# Tuning a minibinder against FlgN

The target is FlgN from Tissierellia, a protein of the bacterial flagellar system. The site is largely helical, mixing hydrophobic residues such as I53, M56, M103 and L121 with polar and charged ones such as E50, E60 and N110.

Target sequence: MKMTFREELEAVMEKELTVLTELKELSFKKADMIINNHMRELEETTKKEETLINEMALLEEEREKLLDTWGLAVNTPISNVIERIPEDNSRLIYIRDKMKEVMAELSLRNKLNNDLIQDNLDWIDFNMNLITNTHIDPGYGKENKKSSGNSIFDRKV

Starting binder, 87 residues: MRRRRRRRRLRRKLRDMVRDRFALRNMTASEFRKLLQARREVAAEVDDDDEEIRFQARFLFSLPLNILLDILMRVYGVTEEEVRRAQ

Backbone model:
Amino acid sequence: MKMTFREELEAVMEKELTVLTELKELSFKKADMIINNHMRELEETTKKEETLINEMALLEEEREKLLDTWGLAVNTPISNVIERIPEDNSRLIYIRDKMKEVMAELSLRNKLNNDLIQDNLDWIDFNMNLITNTHIDPGYGKENKKSSGNSIFDRKV
Amino acid sequence: MRRRRRRRRLRRKLRDMVRDRFALRNMTASEFRKLLQARREVAAEVDDDDEEIRFQARFLFSLPLNILLDILMRVYGVTEEEVRRAQ
């Protein structure tokens, strides 16, 4: 039986919601790994994230192909797509709203995780500067030292 | 020798993309898949015995989630206010 555009879009978006929810769960576990410096577990979690991110990228391409087949620009926002489906669109609205909830939660946790990782990186840079007696001007010195965009290991060797 | 040179080019390309926040905000799904392919190539060339480089590479490889969220939040219409309210 042939699926309608609405039904095909619902199927893709339901898969996106499942994958995004899994990404959120991993992101919540990741903070503890960073805080406790569990680098092996963090590496395994990052590999799982990569798999899920690739799945989302594929699902986004599927969604774009559906829009293109239906004659819509592939960058058409979901709310605008739903407006063009005036009947039986309540499930699409529901999935959209759930996606927005999970995205907001994941965005907040991802910002926390990035801050925690950045703190670890700053600590490493601090110790490297003490050992190497190297000081990098934080201003626009990076642009004036175009080649200094490389790490000190790559540059010096 | 070719691998070391290619690795440096890929790393530089990824870092330049991070600094160009305007390009990140306007990335399409097709461009994002190309970024994921480039990231995979860099990850395959990372020396696993150097914990500092592995950690820095892992941070660079956390970037795809940032980009994915920017793409999805544009597509689904999530505003910065809605994110703040979820806190």
């Amino acid at each position: 039986m042939k699926m309608t555009f609405r039904e095909e879009l619902e199927a893709v978006m339901e898969k996106e919601l499942t994958v995004l929810t899994e990404l959120k769960e991993l992101s919540f576990k990741k903070a503890d790994m960073i805080i406790n410096n569990h680098m092996r577990e963090l590496e395994e979690t990052t590999k799982k994230e990569e798999t899920l991110i690739n799945e989302m990228a594929l699902l986004e391409e599927e969604r774009e192909k559906l829009l293109d087949t239906w004659g819509l620009a592939v960058n058409t926002p979901i709310s605008n797509v739903i407006e063009r489906i005036p009947e039986d669109n309540s499930r699409l609205i529901y999935i959209r709203d759930k996606m927005k909830e999970v995205m907001a939660e994941l965005s907040l946790r991802n910002k926390l995780n990035n801050d925690l990782i950045q703190d670890n990186l700053d600590w490493i840079d601090f110790n490297m500067n003490l050992i190497t007696n190297t000081h990098i001007d934080p201003g626009y010195g990076k642009e004036n030292k175009k080649s200094s965009g490389n790490s000190i290991f790559d540059r010096k060797v | 020798m070719r691998r070391r040179r290619r690795r440096r080019r890929l790393r530089r390309k990824l870092r330049d993309m991070v600094r160009d926040r305007f390009a990140l905000r306007n990335m399409t799904a097709s461009e994002f898949r190309k970024l994921l392919q480039a990231r995979r190539e860099v990850a395959a060339e990372v020396d696993d015995d150097d914990e500092e480089i592995r950690f820095q590479a892992r941070f660079l490889f956390s970037l795809p989630l940032n980009i994915l969220l920017d793409i999805l939040m544009r597509v689904y219409g999530v505003t910065e206010e809605e994110v703040r309210r979820a806190q």

Nothing here was measured: the structures and outcomes are all computed predictions. Each candidate added mutations to the parent sequence, the best binder so far, and replaced it only if it improved on it. Mutations always refer to the binder, and target residues are marked as such.

## R40V, F59N and N66Q

The predicted effect of R40V, F59N and N66Q was neutral. On the binder's third helix, N59 kept the phenylalanine's contact with target I117 but lost L121, while Q66 hydrogen-bonded to target N110 but no longer N114. Position 40 had little contact to lose. The binder shifted and Q56 reached target L121, possibly offsetting the losses.

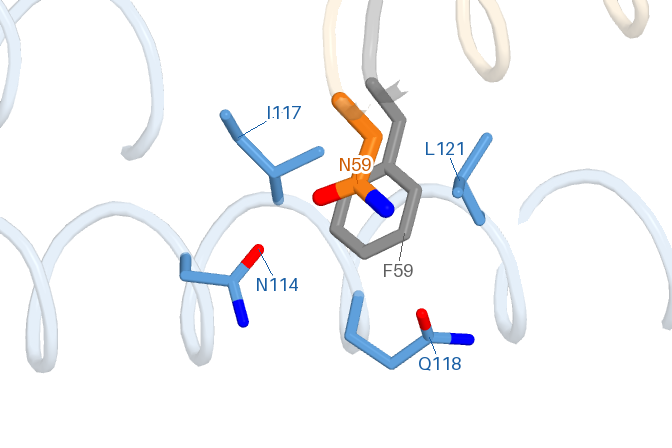
F59N beside target N114, I117, Q118 and L121, with the old side chain in gray, the new one in orange and target residues in blue. Dashes in these pictures mark polar contacts in a single prediction; the text follows the consensus of the predictions, so the two can differ.

## E52Q and F61H

E52Q with F61H also had a neutral predicted effect. Both third-helix positions had only grazed the target. In a shifted pose, Q52 hydrogen-bonded to target D125 and H61 rested against target T46, without an evident benefit.

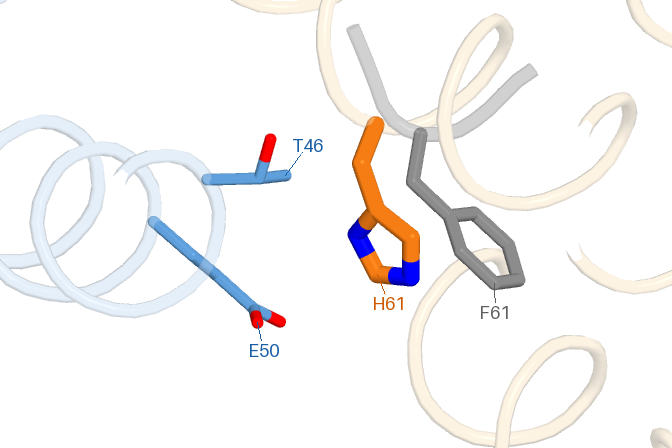
F61H near target T46 and E50.

## R8E and L68Y

For R8E and L68Y, the predicted effect was strongly negative. Position 8, on the first helix, had no lasting target contact in either form. L68 had lain against target I53 and M56; tyrosine lost I53 and hydrogen-bonded to the M56 backbone as the binder moved. The large polar ring probably fitted this hydrophobic spot poorly.

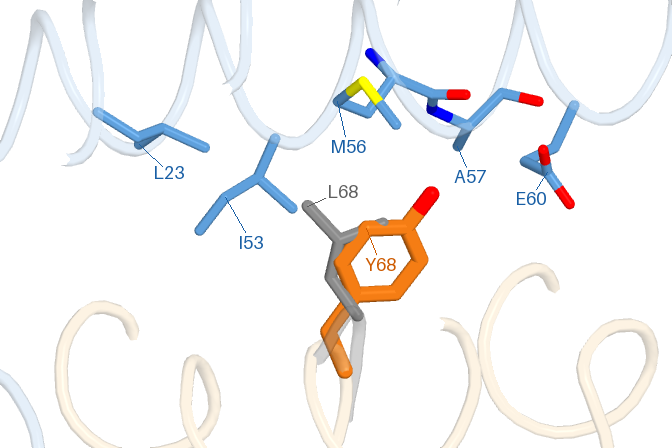
L68Y among target L23, I53, M56, A57 and E60.

## L36M, R54K and L65H

Combining L36M, R54K and L65H had a negative predicted effect. The pose changed, M36 lost contact with target N54, and K54 failed to keep arginine's salt bridge to target E43. Leucine 65 had spanned target I53, L106 and N110, whereas the more polar histidine touched E49 and I53. Any of these losses could have mattered.

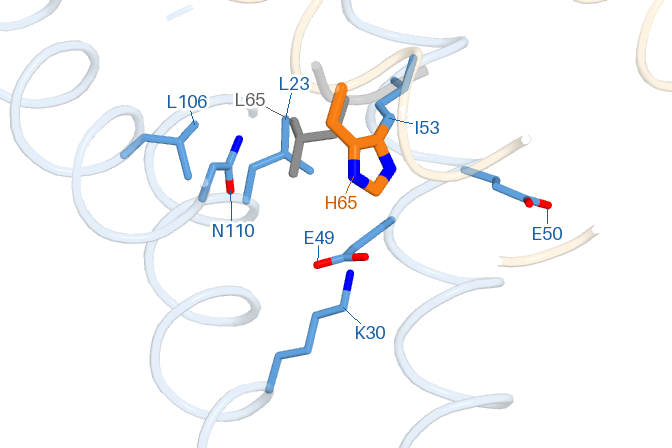
L65H with target K30, E49, I53, L106 and N110.

## R33M, L36M and L69W

The predicted effect of R33M, L36M and L69W was strongly negative. On the second helix, M33 gave up the salt bridge to target E61, while M36 kept leucine's partners. W69 added target L20 and M103 to its contacts, but the binder shifted and L65 left target N110. Tryptophan may have been too bulky for this central position.

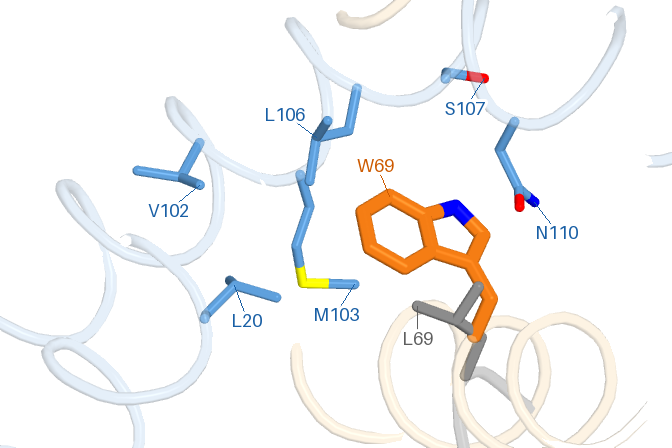
L69W near target L20, M103, L106 and N110.

## R33N, L72F and V75W

R33N, L72F and V75W together gave a negative predicted effect. N33 reduced the salt bridge with target E61 to a hydrogen bond and lost target L58. Late in the third helix, F72 exchanged target M103 for E16 and M99, and W75 added target L67. Binder L68 came away from target I53, suggesting that the larger rings disturbed nearby packing.

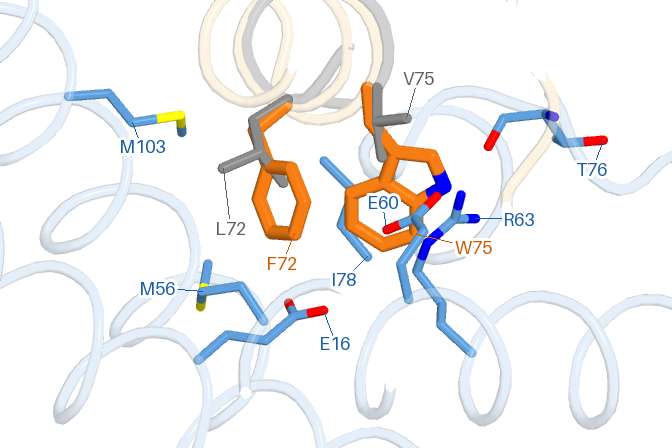
V75W and L72F with target E16, M56, E60, R63, I78 and M103.

## R58F, E82D and Q87E

With R58F, E82D and Q87E, the predicted effect was neutral. F58 traded a salt bridge to target E43 for hydrophobic contact with L42. The shorter D82, on the fourth helix, lost the bridge to target K100, and terminal E87 stayed against target L108. Neither bridge appeared essential in this combination.

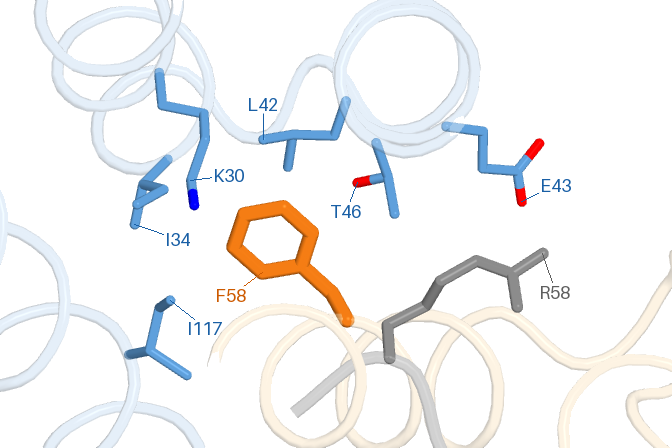
R58F beside target L42, E43 and T46.

## L36Y and N66D

L36Y and N66D came out neutral in predicted effect. Tyrosine kept leucine's contacts with target I53 and N54 and added a hydrogen bond to the E50 backbone. D66 lost asparagine's hydrogen bonds to target N110 and N114. In the altered pose, gain and loss may have cancelled.

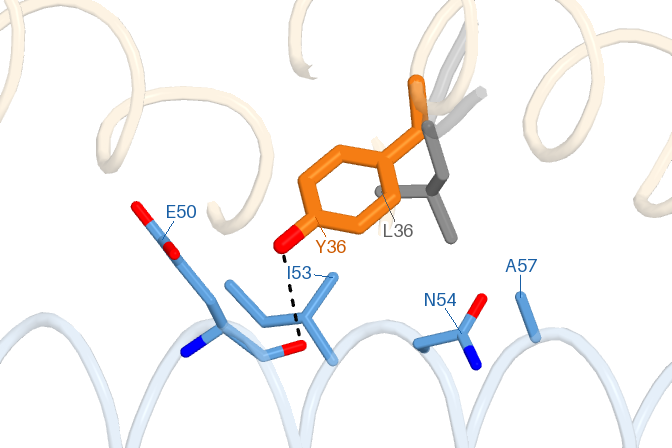
L36Y with target E50, I53, N54 and A57.

## F55W and R58Q

The predicted effect of F55W and R58Q was positive, and both entered the parent sequence. F55 had touched target M39, L121 and I124. Tryptophan kept these and extended to I34, N37, L42, I117 and N120, apparently filling a broad, mostly hydrophobic patch.

Q58 gave up the salt bridge to target E43 but lay against M39 and L42 and hydrogen-bonded to T46. Binder R40 also gained a bridge to target E50. The tryptophan is an appealing explanation, though neither mutation was tried alone.

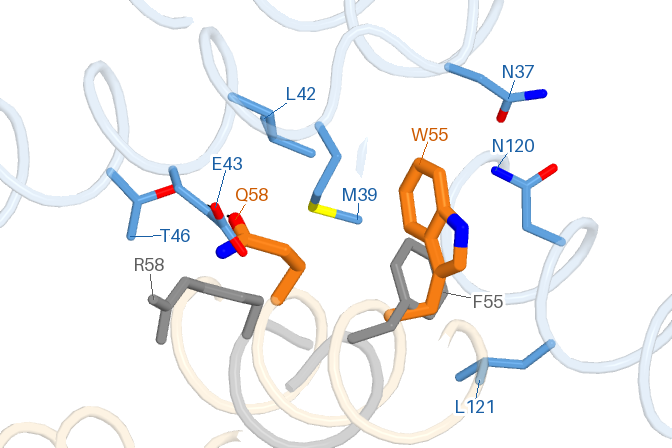
F55W and R58Q among target N37, M39, L42, E43, T46, N120 and L121.

## R40K, Y76M and E82A

R40K, Y76M and E82A had a negative predicted effect. K40 and A82 lost the salt bridges to target E50 and K100, respectively. At the end of the third helix, M76 retained tyrosine's hydrophobic partners but lost target R96 and the hydrogen bond to E16. Its neighbours V75 and V78 also lost packing, so a ring may brace this region better.

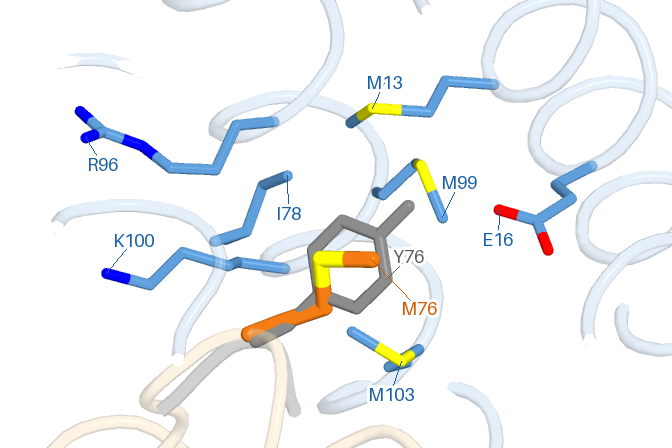
Y76M with target M13, E16, I78, R96, M99 and M103.

## S62A, L63N and V75R

For S62A, L63N and V75R, the predicted effect was positive, and all three were carried forward. A62 dropped serine's hydrogen bond to target N114, and position 63 remained out of steady contact.

V75 had packed against target I78. Arginine kept the backbone hydrogen bond to that residue and formed salt bridges with target E60 and E64. Matching this acidic pair plausibly outweighed the nearby positive charge of target R63.

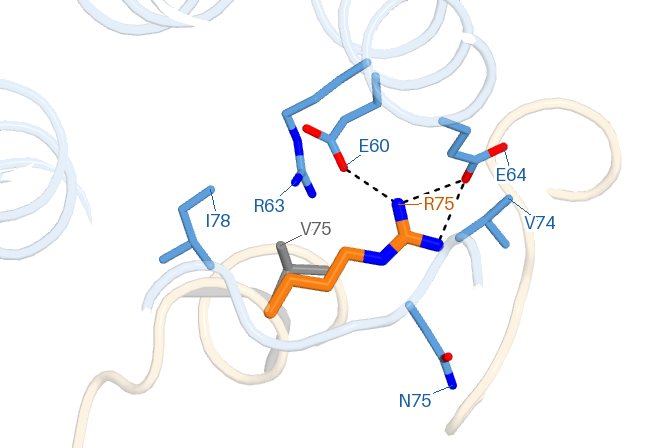
V75R near target E60, R63, E64 and I78.

## L65R, L68M and A86Q

The predicted effect was negative for L65R, L68M and A86Q. R65 bridged to target E49 and hydrogen-bonded to N110, but lost L106 and came near positively charged K30. M68 added target L23, and Q86 added target E105. Like histidine earlier, arginine gave up L106, hinting that position 65 suits a hydrophobic side chain.

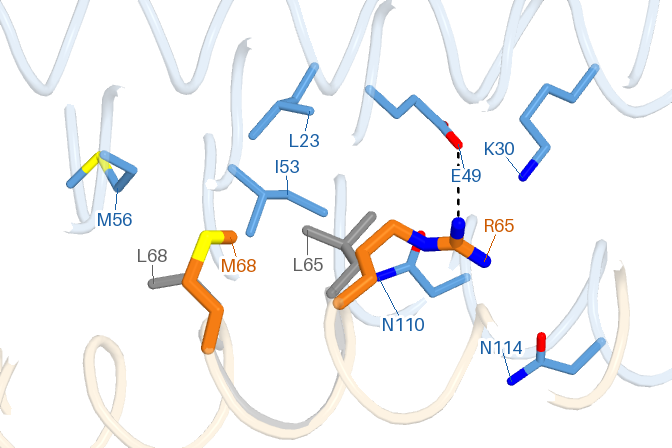
L65R and L68M with target L23, K30, E49, I53, M56 and N110.

## L72D and E82D

Pairing L72D with E82D produced a negative predicted effect. L72 had nestled against target L20, M56, E60 and M103. Aspartate lost that packing and placed a negative charge beside E60, although it bridged to target R63. Since D82 kept its bridge to target K100 this time, position 72 was the likelier cause.

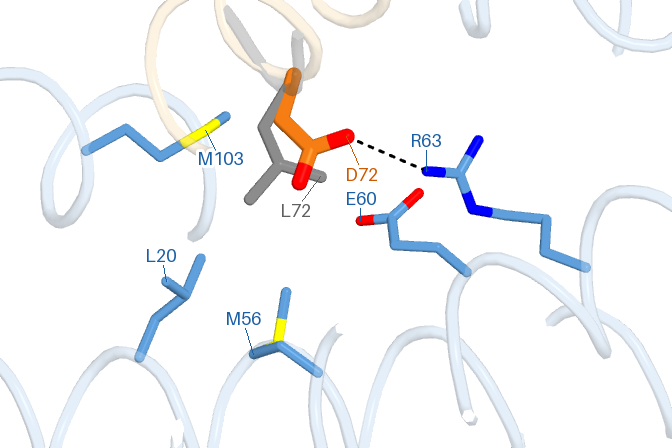
L72D among target L20, M56, E60, R63 and M103.

## A29S, R54E and F59L

A29S, R54E and F59L were negative in predicted effect. S29, on the second helix, hydrogen-bonded to target E64 but lost alanine's packing against E60 and E61. E54 replaced the salt bridge to target E43 with a likely repulsion. L59 kept target I117 and exchanged N114 for N120 and L121, while binder W55 lost target I124.

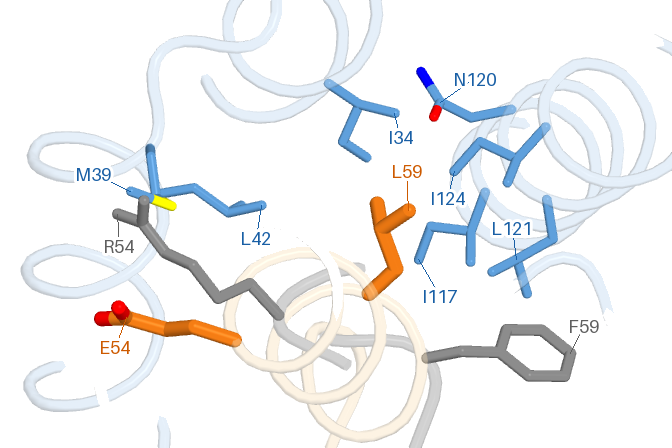
F59L and R54E near target M39, L42, I117, N120 and L121, with the old binder overlaid on the new pose.

## R33L, N66Q and Y76F

R33L, N66Q and Y76F had a positive predicted effect and joined the parent sequence. L33 stayed against target A57 and L58 without the bridge to E61. The longer Q66 kept the hydrogen bond to target N110, added one to S107 and touched K111. F76 lost the hydrogen bond to target E16 but preserved the ring's packing and added R63.

The credit cannot be divided, particularly as N66Q had also appeared in a neutral candidate. Still, neither the lost bridge nor tyrosine's hydroxyl seemed necessary.

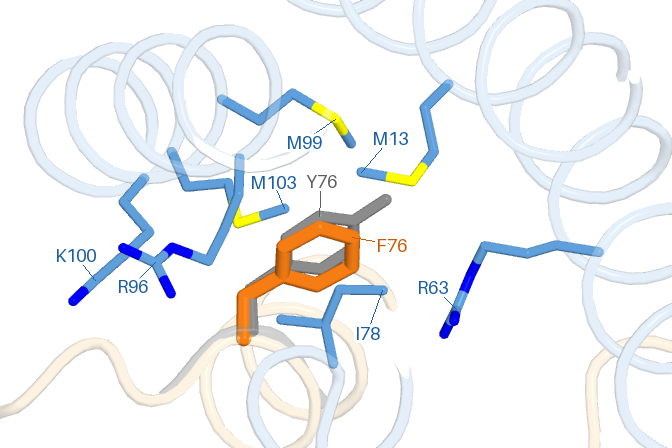
Y76F with target M13, R63, I78, R96, M99 and M103.

## R40V and F59N

On this parent sequence, the predicted effect of R40V and F59N was negative. Valine removed a salt bridge to target E50 and a hydrogen bond to N54. F59 had covered target N114, I117, Q118 and L121, while asparagine only brushed I117. Both mutations had been part of a neutral candidate earlier, but these positions now had more to lose.

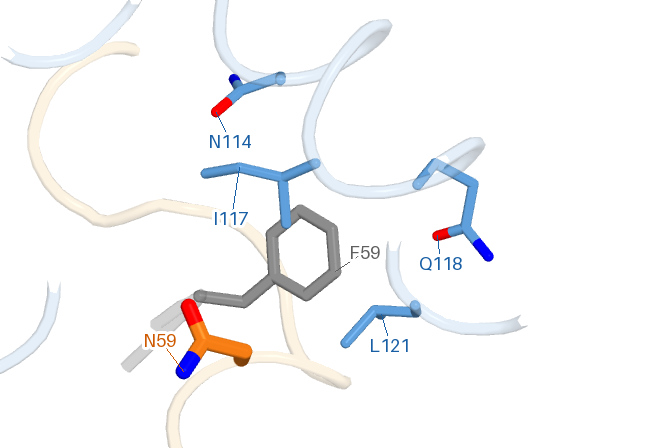
F59N beside target N114, I117, Q118 and L121.

## S30A, R40V and F61H

The combination of S30A, R40V and F61H gave a negative predicted effect. Position 30 still only skimmed target E61. H61 kept phenylalanine's contacts with target T46 and E50 and added a hydrogen bond to E50. V40 again lost arginine's links to target E50 and N54, the most plausible cost.

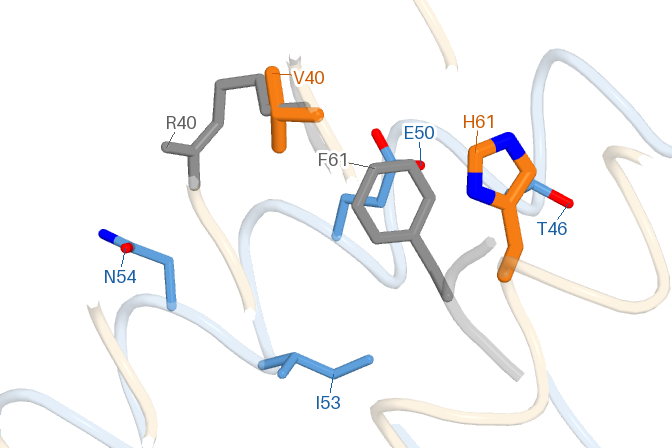
F61H and R40V with target T46, E50, I53 and N54.

## What FlgN wants from a binder

The best design carried R33L, F55W, R58Q, S62A, L63N, N66Q, V75R and Y76F. It was predicted to be far better than the start, with a confidently modelled interface.

Final sequence: MRRRRRRRRLRRKLRDMVRDRFALRNMTASEFLKLLQARREVAAEVDDDDEEIRWQAQFLFANPLQILLDILMRRFGVTEEEVRRAQ

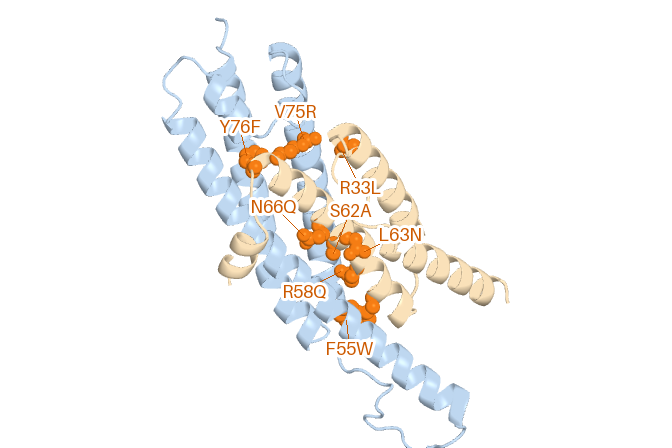
The final complex, with the target in pale blue, the binder in pale orange and side chains that differ from the start as orange spheres.

Because mutations came in groups, the preferences at single positions are inferences. The predictions favor a third helix with leucines at 65, 68, 69 and 72 along target I53, M56, M103 and L106. Aromatic rings suit its flanks: W55 near target M39 and L121, F59 on target I117, and F76 near target M13 and M99. On the second helix, F32, L33 and L36 add hydrophobic cover over target I53 to L58.

Around this core, the predictions favor arginines facing acids: binder 40 with target E50, 54 with E43, and 75 with E60 and E64. Glutamines at 58 and 66 supply hydrogen bonds to target T46, S107 and N110.

They argue against bulky rings at 68, 69 and 72, polar or charged residues at 65 and 72, and an acid at 54. Extra contacts did not guarantee a better design, especially when existing hydrophobic packing was lost along the way.